The target is the CRISPR-associated endonuclease Cas1 from Bacillota, and the sequence shown may be one domain of it: MSKRVKRPPDNPINALISFGNSLLYSKTITQIYHTHLNQSISFLHEPSEGRFSLSLDLAEAFKPIIVFRTIFECVNNRRIQVSKHFEKKLNYCILNETGKKIFIQAFEERINSVFEHKQLKRKTTYKNAIKLDGYKLIKFILEGKPF
The binder is an 81-residue minibinder, and the starting design reads: DDDDEDEEEMEEVIEDVDEEDEDEDGRSEDEKKEEKKFLKRLIEFRKEWNKMDGEEPSEEEKKSDKKQAKRMLKEMRKYQQ

Here is the predicted structure of the unmutated complex.
């Protein structure tokens, strides 16, 4: 799938989506790097789109349950408010520093929260689930095993 | 009168997403209540943002806002990785 060049968000909700997606991508790329160091995969060492593309693939399954749920909580509980937590630029909208700090805290609360993992049939955190999926993705690349 | 328009918009978004959802009704009453609360907050976000601009939204912007509301609702209903 080709990637589109990301445009600056034009309203507060799009600003939250953009920022939340960036936080999630940071988590998934970190997992790819840690797994790569343990597996000695030279393909992932190149300064290429391949490593970033893998982190995007890993992130897609988690966007609804992490990013969108974080936005849902912040908006519903008024933790994030338009007049207090955003800056309007000439043609776009971004979170200000206070808004970023609040959203990061909410995001970390969500990613560290516990849920019941259907495949494992036990409770785990979303952070750990990302780690486990990261290992599966790297094993697939190394061994050709389905993901 | 203004509240009535907000309610109609909210109900339209819910109906559109419900039609697209293959699942029967698996959501609890608490979940449905939180979804409505979220849609009301989205409308408030939109109105507050428009006041800061001092402009009324265009028809294109209104269509885009409805699409965003549907996307947010669909994404929040996903329960699994």
């Amino acid at each position: 799938m080709s990637k589109r060049v990301k445009r600056p968000p034009d309203n507060p909700i799009n600003a939250l989506i953009s920022f939340g997606n960036s936080l999630l991508y940071s988590k998934t790329i970190t997992q790819i790097y840690h797994t790569h160091l343990n597996q000695s995969i030279s393909f992932l060492h190149e300064p290429s789109e391949g490593r970033f593309s893998l982190s995007l693939d890993l992130a897609e399954a988690f966007k609804p349950i992490i990013v969108f749920r974080t936005i849902f909580e912040c908006v519903n509980n008024r933790r994030i408010q338009v007049s207090k937590h955003f800056e309007k630029k000439l043609n776009y909208c971004i979170l200000n520093e206070t808004g970023k700090k609040i959203f990061i805290q909410a995001f970390e609360e969500r990613i560290n929260s516990v849920f019941e993992h259907k495949q494992l049939k036990r409770k785990t955190t979303y952070k750990n689930a990302i780690k486990l999926d990261g290992y599966k993705l790297i094993k697939f690349i190394l061994e050709g095993k389905p993901f | 009168d203004d509240d009535d328009e907000d309610e109609e918009e909210m109900e339209e978004v819910i109906e559109d997403v419900d039609e697209e959802d293959e699942d029967e009704d698996g959501r609890s009453e608490d979940e449905k209540k939180e979804e409505k609360k979220f849609l009301k907050r989205l409308i408030e976000f939109r109105k507050e943002w428009n006041k800061m601009d001092g402009e009324e939204p265009s028809e294109e912007e209104k269509k885009s806002d409805k699409k965003q509301a549907k996307r947010m609702l669909k994404e929040m209903r996903k329960y699994q990785q």

Cas1 is best known for helping to insert new spacers into CRISPR arrays. The site considered here is built mostly from helices. Its nonpolar part includes P12, I13, I17, F68, F72 and V75 of the target, with V82 and F86 beside a loop and a strand. Polar and charged target residues lie among them: N11, N14, R69, N76, R78 and K88.

The binder meets this surface with its second and third helices. In the starting design, F38, L42, F45 and W49 of helix 2 pack on the nonpolar residues, while E44 and D53 form salt bridges with the target's R78 and K88. From helix 3, Q68, M72, E75 and M76 reach the target's I13, F68 and F72. Both the structures and the effects described below come from computation; they are plausible, but no experiment has tested them.

Each mutant is built on the working design, meaning the best design so far, and is compared with it. The starting design is the first to hold that place.

## E75->D

The mutation E75->D, in helix 3, is predicted to impair binding, and the working design stays unchanged. Before the change, E75 packs on the target's F68. The model gives no reliable pose for the mutant, so the fate of that contact is unknown. Aspartate keeps the negative charge but is shorter than glutamate, and it may reach F68 less easily. That is a tentative reading, since charge is conserved and only length differs.

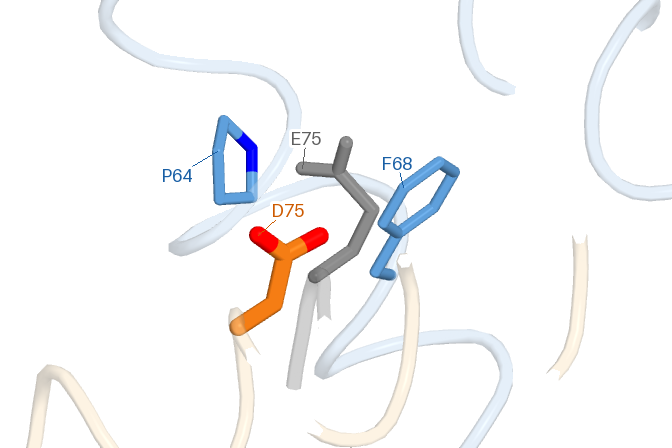
Close-up of E75->D, with the old side chain in gray, the new one in orange and the target's P64 and F68 in blue. In every panel, a dashed line is a polar contact in that particular model; the text goes by what most predictions agree on, which may be fewer bonds.

## E34->Q and R41->L

This mutant combines E34->Q and R41->L, both in helix 2, and computed binding goes down by a large margin. Neither mutation is kept. In the working design, E34 makes only marginal contact with the target's N76. R41 does more: it packs on V75 and R78 of the target, although its positive charge sits close to that of R78. Leucine removes this clash of like charges, yet the mutant still loses. One possible reason is that a nonpolar side chain suits a spot beside a charged arginine poorly. Without a dependable pose, and with two mutations made together, the loss cannot be assigned to either.

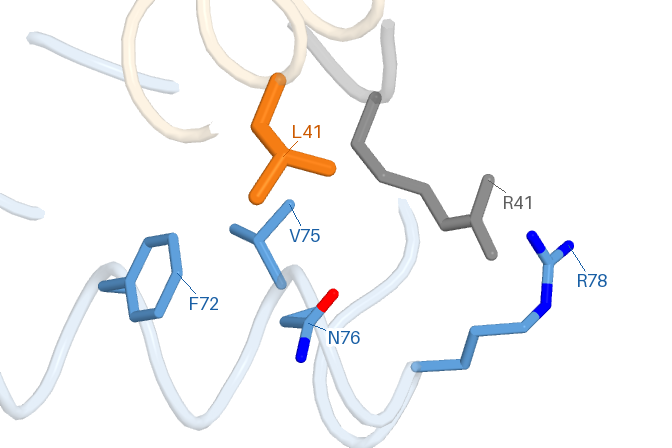
Close-up of R41->L with the target's F72, V75, N76 and R78.

## E34->M and Q68->Y

Here E34->M in helix 2 is paired with Q68->Y in helix 3. The predicted effect is strongly negative, so the working design stands. Q68 hydrogen-bonds to the target's N11 and N14 and packs on I13, whereas E34 contributes little. Tyrosine is much bulkier than glutamine, and its ring may not fit the space beside I13. No trustworthy pose is available to check this, and the part played by E34->M remains open.

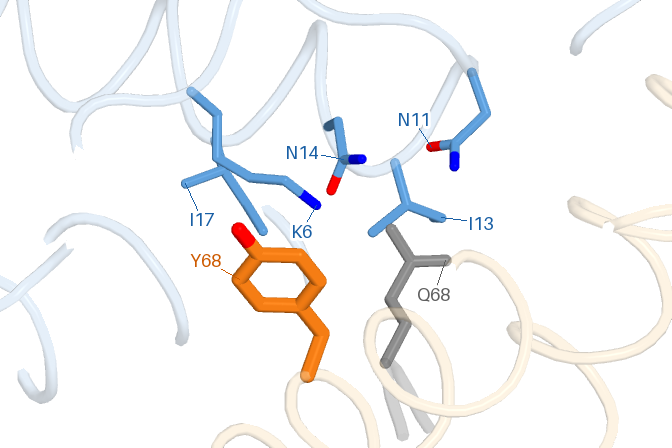
Close-up of Q68->Y with the target's K6, N11, I13, N14 and I17.

## E48->R

The single mutation E48->R, in helix 2, is predicted to weaken binding severely, and it is not carried forward. E48 packs on the target's V82, and its side chain hydrogen-bonds both to the side chain and to the backbone of S83. Arginine is longer and carries the opposite charge, so it probably cannot take over glutamate's polar contacts with S83. The mutant has no confidently modelled pose, which leaves this an inference from the old contacts alone.

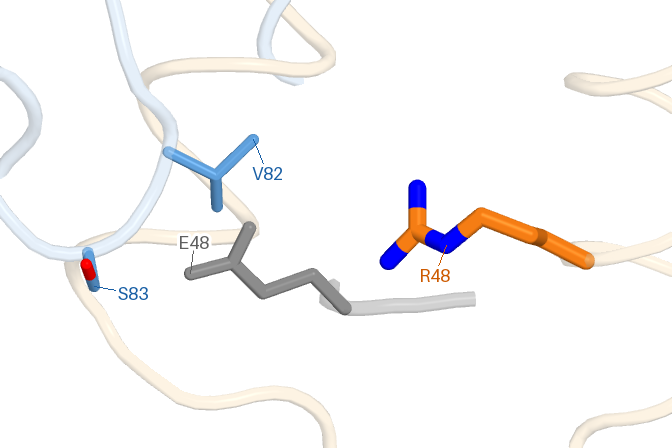
Close-up of E48->R, the mutant laid onto the earlier design's pose, with the target's V82 and S83.

## K78->M and Q81->F

K78->M, near the end of helix 3, and Q81->F, in the loop at the end of the chain, are made together. A large predicted loss follows, and neither mutation is adopted. The old contacts do not explain it: K78 only grazes the target's P64, and Q81 has no lasting contact with the target at all. Both changes replace a polar or charged side chain with a nonpolar one, but the interface offers no clear reason why this should cost so much. Nor does the model supply a pose that could settle the matter.

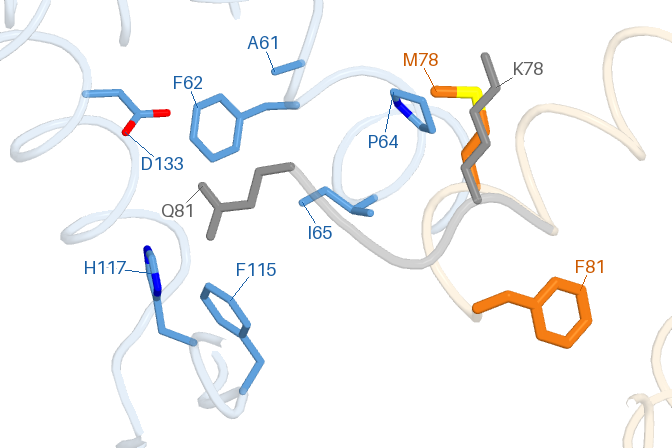
Close-up of Q81->F and K78->M, the mutant laid onto the earlier design's pose, with the target's A61, F62, P64, I65, F115, H117 and D133.

## R71->H and Q80->P

R71->H in helix 3 and Q80->P in the end loop are introduced together. This mutant is predicted to improve binding, and it becomes the working design. R71 has only a slight contact with the target's F68, while H71 packs on it. Q80 has no steady partner, but the backbone of P80 hydrogen-bonds to the target's R69. The neighbouring loop residues join in, with the backbone of Y79 also bonding to R69 and that of Q81 to R110. D53 now packs on K88 as well. Histidine's aromatic ring plausibly suits the ring of F68, but the gain belongs to the pair and cannot be divided between them.

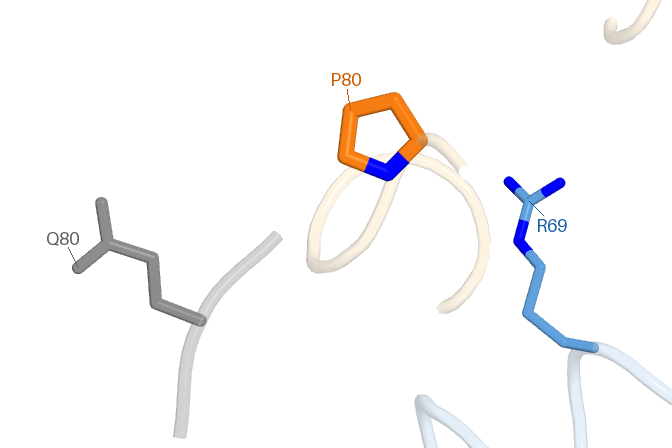
Close-up of Q80->P, the old binder laid onto the new pose, with the target's R69.

## Q68->L

Position 68 in helix 3 changes again, this time from Q68 to L68. The predicted effect is positive, and the mutation is carried forward. The hydrogen bonds to the target's N11 and N14 disappear, but L68 packs on both I13 and I17, where Q68 packed on I13 alone. A nonpolar side chain of moderate size probably matches these two isoleucines better than glutamine does.

Other contacts shift too. E34 gives up a salt bridge with the target's R69 and instead hydrogen-bonds to N76 through both its side chain and its backbone. The side chain of R41 gains a bond to the backbone of N76, while M72 loses its packing on I13 and F72.

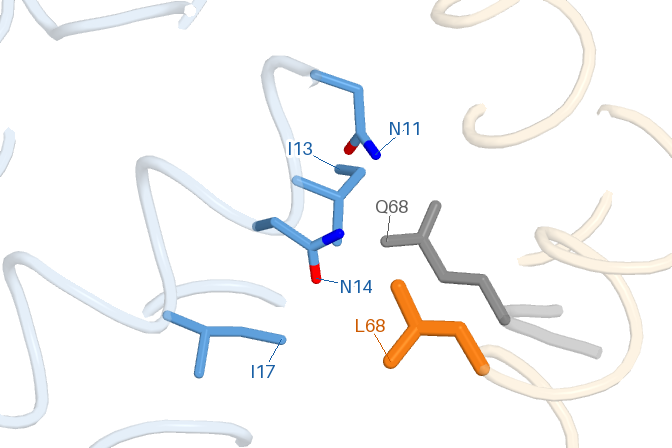
Close-up of Q68->L with the target's N11, I13, N14 and I17.

## R41->N and F45->M

Two mutations in helix 2, R41->N and F45->M, are combined, and computed binding goes up. Both enter the working design. R41 packs on the target's V75, N76 and R78 and bonds to the backbone of N76, but its charge still lies close to that of R78. N41 is neutral: its side chain hydrogen-bonds to N76 and to the backbone of V75, and it still packs on V75. Shedding the like charge while keeping hydrogen bonds may be what helps.

M45 keeps the contacts of F45 with the target's I13, V75, V82 and F86 but loses those with P12 and I80. W49 also changes partners, its side chain now bonding to the backbone of D10 while its own backbone bond to K88 is lost. The two mutations are not separated here, so their shares of the gain are unknown.

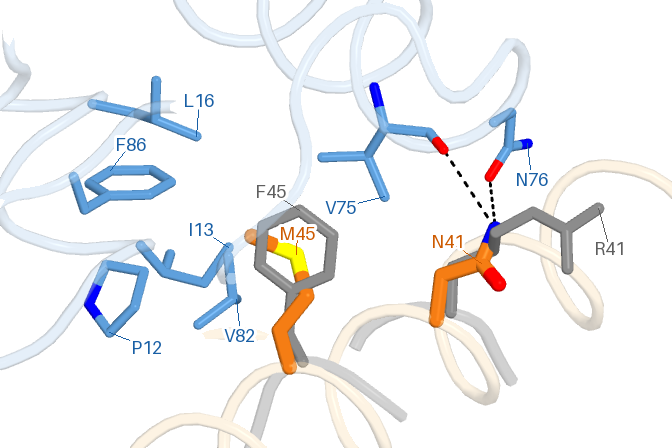
Close-up of F45->M and R41->N with the target's P12, I13, L16, V75, N76, V82 and F86.

## R77->K

With R77->K, in helix 3, predicted binding is essentially unchanged, and the working design keeps its arginine. R77 only just touches the target's R69, and K77 has no steady contact. Both side chains are positively charged, and so little rests on this position that a neutral result is unsurprising. Small shifts occur elsewhere: L73 begins to pack on F72, while M45 loses I13 and W49 loses N11.

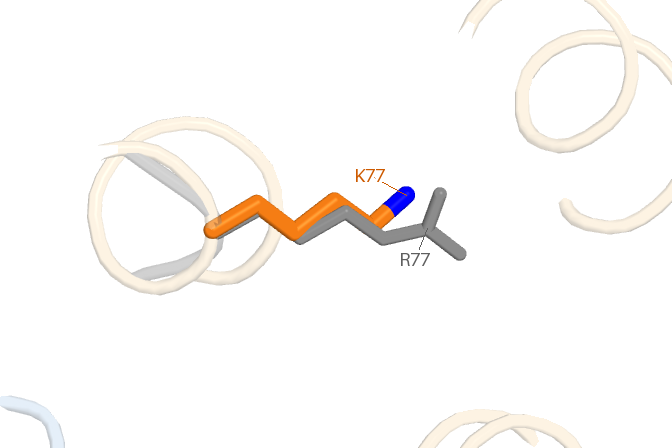
Close-up of R77->K, where no target residue lies close enough to be drawn.

## E34->F and R77->I

E34->F in helix 2 is joined by R77->I in helix 3. The mutant is predicted to impair binding greatly, and the working design is retained. E34 packs on the target's F72 and hydrogen-bonds to N76 through both side chain and backbone. F34 keeps the packing and the backbone bond and adds packing on N76, but has no side-chain bond to offer. A large nonpolar ring may sit poorly beside the polar N76, though the modest change in contacts hardly accounts for so large a loss. R77->I removes a positive charge at the same time, and its share is unknown.

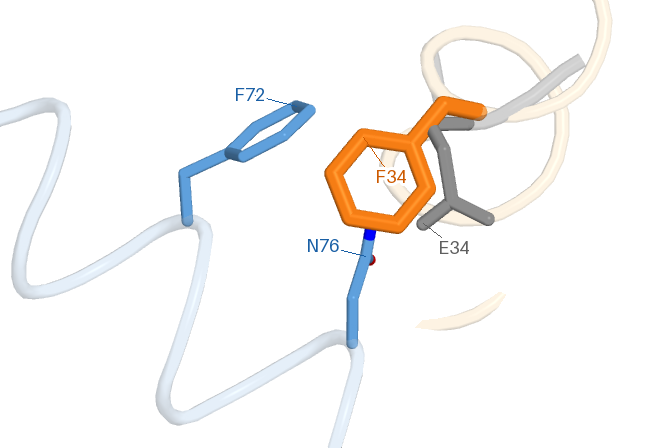
Close-up of E34->F with the target's F72 and N76.

## F38->I and D53->E

Both mutations, F38->I and D53->E, lie in helix 2. Computed binding falls sharply, and neither is kept. F38 packs on the target's F72, V75 and N76, and its backbone hydrogen-bonds to N76. I38 retains only the packing on F72. E53, by contrast, keeps both the packing and the salt bridge that D53 makes with K88. The contacts therefore point towards position 38, where isoleucine lacks the broad aromatic ring, but the two mutations are not tested apart. E34 also loses its contacts with F72 and N76, and new packing by M45 on L16 and by M72 on I17 and F72 does not make up the difference.

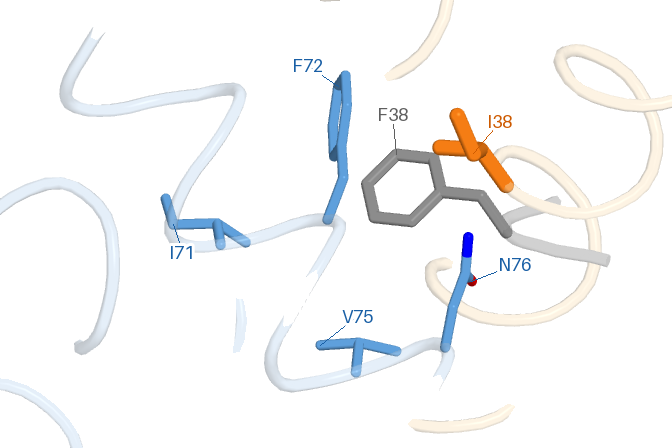
Close-up of F38->I with the target's I71, F72, V75 and N76.

## K37->I and F38->N

The neighbours K37 and F38 in helix 2 become I37 and N38. This mutant is predicted to weaken binding, and the working design holds. K37 packs on the target's N76 and its side chain bonds to the backbone there; I37 hardly meets it. N38 hydrogen-bonds to N76 and still packs on F72, but no longer covers V75. Asparagine is smaller and more polar than phenylalanine, so it likely fills this nonpolar area less well. E34 trades its contacts with F72 and N76 for a salt bridge with R69. Which mutation costs more cannot be told.

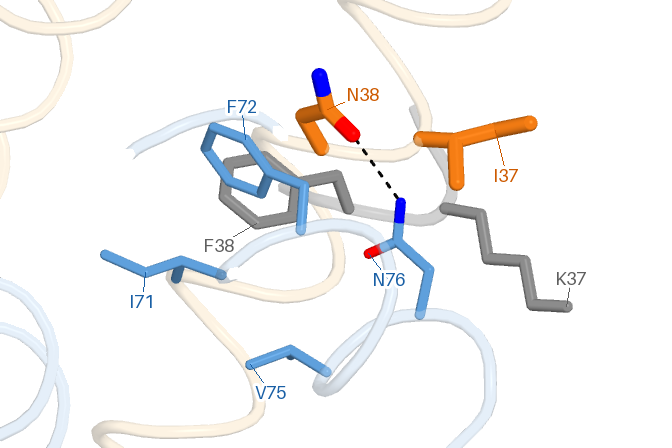
Close-up of F38->N and K37->I with the target's I71, F72, V75 and N76.

## M45->Q

For M45->Q, in helix 2, the model predicts no real change, and M45 remains. That is notable given the contacts: M45 packs on the target's I13, V75, V82 and F86, while Q45 packs on V82 alone. R46 also loses N11, and W49 exchanges its side-chain bond to the backbone of D10 for a backbone bond to K88. The lost packing would suggest a penalty, so the contacts do not explain the neutral result.

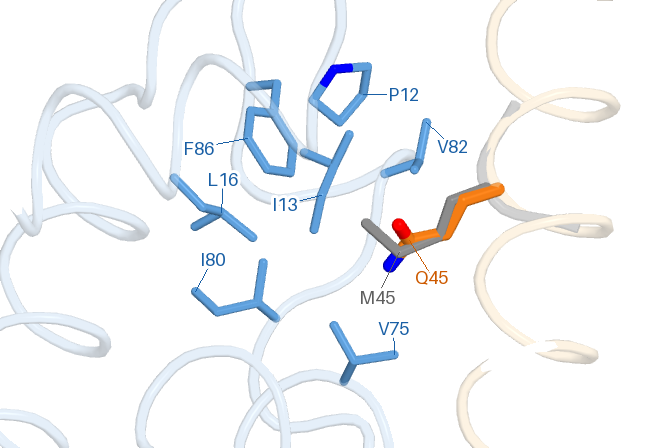
Close-up of M45->Q with the target's P12, I13, L16, V75, I80, V82 and F86.

## Y79->R

Y79->R changes a single residue in the loop after helix 3, and a large predicted loss results. The tyrosine stays. Y79 packs on the target's P64 and I65, whereas R79 makes only faint contact with I65. A charged side chain is likely a poor replacement for an aromatic one against these nonpolar residues. E44 regains a salt bridge with R78, but this does not rescue the mutant.

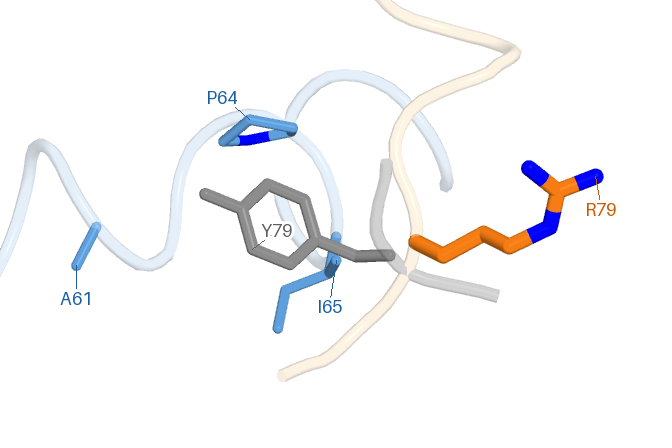
Close-up of Y79->R with the target's A61, P64 and I65.

## L42->I and E75->D

L42->I in helix 2 is combined with E75->D in helix 3, a change seen earlier on its own. Predicted binding holds level, and the working design is not replaced. I42 packs on the target's I13 as L42 does, and D75 packs on P64 and F68 just as E75 does. Both swaps preserve the character of the side chain, which fits the neutral result. E75->D alone is predicted to be harmful in the starting design; whether the altered surroundings or L42->I makes the difference here is not clear.

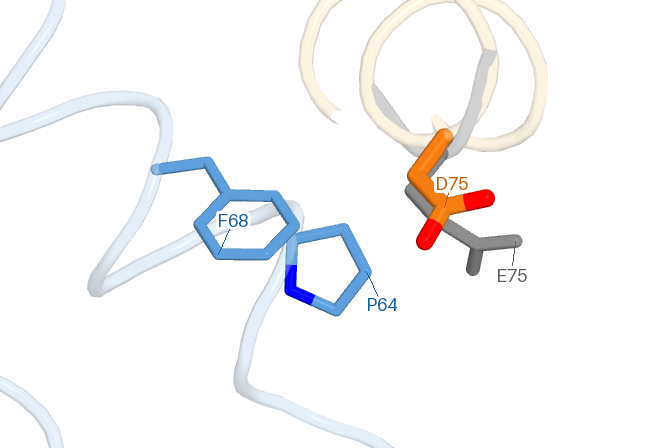
Close-up of E75->D with the target's P64 and F68.

## E35->R and M72->Q

E35->R in helix 2 and M72->Q in helix 3 are made together, and the predicted effect is heavily negative. Neither is carried forward. E35 packs on the target's F72, and M72 on F68 and I71. Glutamine is more polar than methionine and probably suits these nonpolar neighbours less. E35->R reverses a charge at the same time, and with no pose firm enough to interpret, the blame cannot be divided.

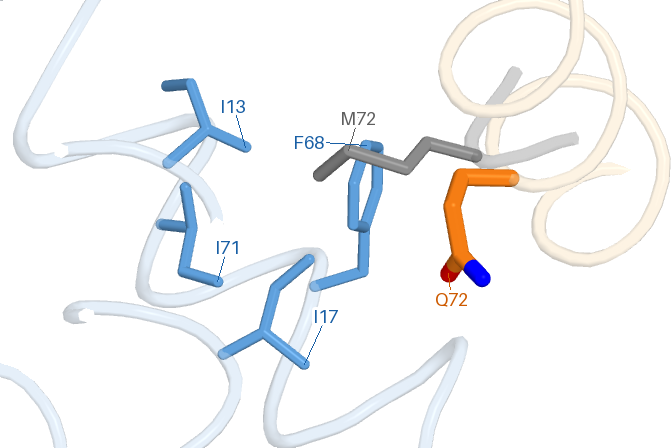
Close-up of M72->Q with the target's I13, I17, F68 and I71.

## N41->D

The mutation N41->D, in helix 2, is predicted to impair binding severely, so N41 is kept. The side chain of N41 bonds to N76 and to the backbone of V75. D41 still packs on V75 and gains a salt bridge with the target's R78, but both hydrogen bonds are gone. Asparagine's neutral, polar side chain appears to suit this spot better than a negative charge, even with a positive partner nearby.

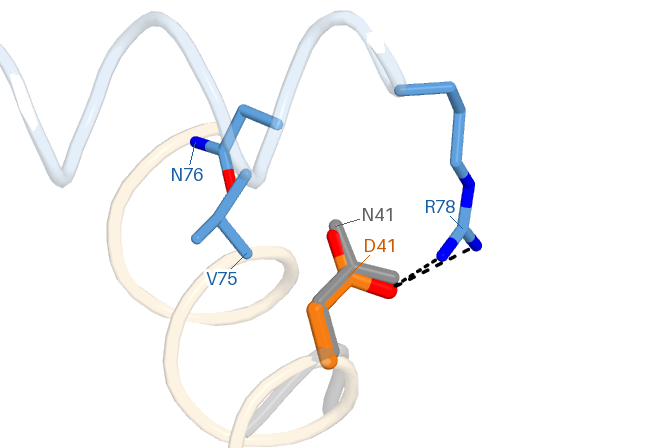
Close-up of N41->D with the target's V75, N76 and R78.

## E34->A and Q81->K

This mutant carries E34->A in helix 2 and Q81->K in the end loop. It shows no meaningful predicted change, and the working design stays in place. A34 loses the side-chain bond to the target's N76 but keeps both the packing on F72 and the backbone bond to N76. K81 packs on R69, where Q81 makes only light contacts, and M76 loses its backbone bond to R69. The contacts that A34 preserves may be enough to hold this position, although an offsetting effect from K81 cannot be excluded.

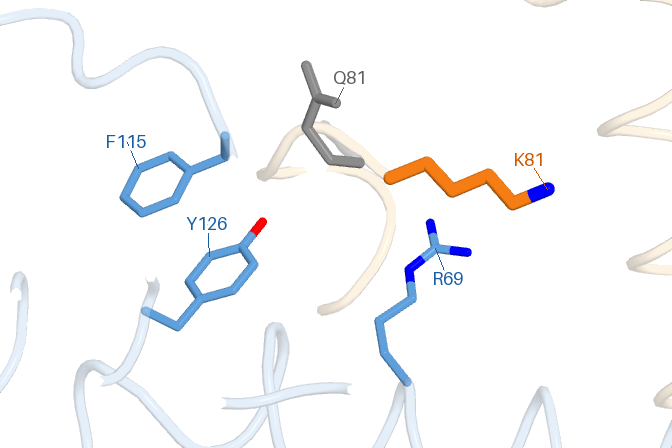
Close-up of Q81->K with the target's R69, F115 and Y126.

## K37->R and E48->L

K37->R and E48->L, both in helix 2, leave computed binding about where it was, and neither is adopted. R37 still packs on the target's N76 but loses the bond to its backbone. L48 packs on V82, as E48 does in the working design, where the earlier bonds to S83 are already absent. The charge at 37 and the packing at 48 both survive, which is consistent with the small effect.

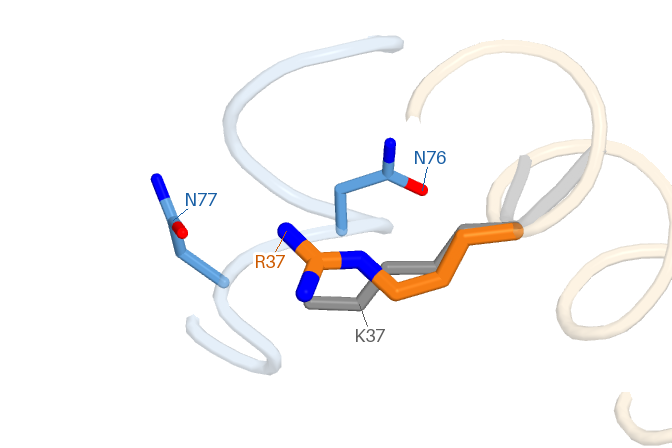
Close-up of K37->R with the target's N76 and N77.

## The final design

The best design overall is the one that carries R41->N, F45->M, Q68->L, R71->H and Q80->P. It is predicted to bind far more strongly than the starting design, and its modelled interface is confident.

The final design reads: DDDDEDEEEMEEVIEDVDEEDEDEDGRSEDEKKEEKKFLKNLIEMRKEWNKMDGEEPSEEEKKSDKKLAKHMLKEMRKYPQ

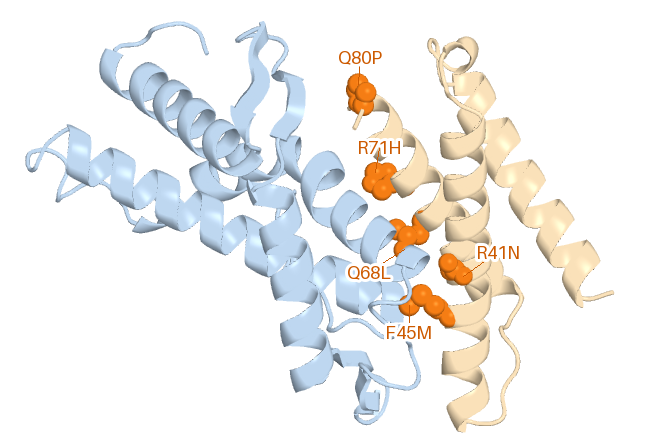
The whole final complex, with the target in pale blue, the binder in pale orange and the side chains that differ from the start as orange spheres.

## What this target wants from a binder

The predictions favor a two-helix interface with a nonpolar core and selected polar contacts at N76 and K88 of the target. In helix 2, F38 appears central: both mutants that replace it lose, though each also changes another residue. An aromatic side chain there covers F72 and V75. W49 has the widest set of contacts, but it is never mutated, so its importance is inferred from the model alone. D53 pairs its negative charge with K88.

Position 41 favors a neutral side chain that can hydrogen-bond. Aspartate is clearly unfavorable there, and leucine appears in a losing pair. Position 34 tolerates alanine in one neutral pair, while glutamine, methionine and phenylalanine all occur in losing pairs.

In helix 3, position 68 wants a nonpolar side chain of moderate size against I13 and I17; leucine helps on its own, while the bulkier tyrosine is part of a losing pair. M72 is best left nonpolar, with the caveat that its only replacement comes alongside another mutation. In the loop beyond, Y79 should remain aromatic against P64 and I65. H71 and P80 are favored as a pair.

Some positions are more forgiving. R77 accepts lysine, and M45 accepts glutamine despite losing contacts. L42 accepts isoleucine and K37 accepts arginine, each in a neutral pair. E48 tolerates leucine in such a pair, but arginine there is strongly disfavored in the starting design. E75 is the safer choice over aspartate, whose effect varies with its surroundings.

The main things to avoid are charge placed against the nonpolar P64 and I65, a negative charge at position 41, and the assumption that one more contact or salt bridge must help. N41->D gains a salt bridge and still loses, while Q68->L gives up hydrogen bonds and gains.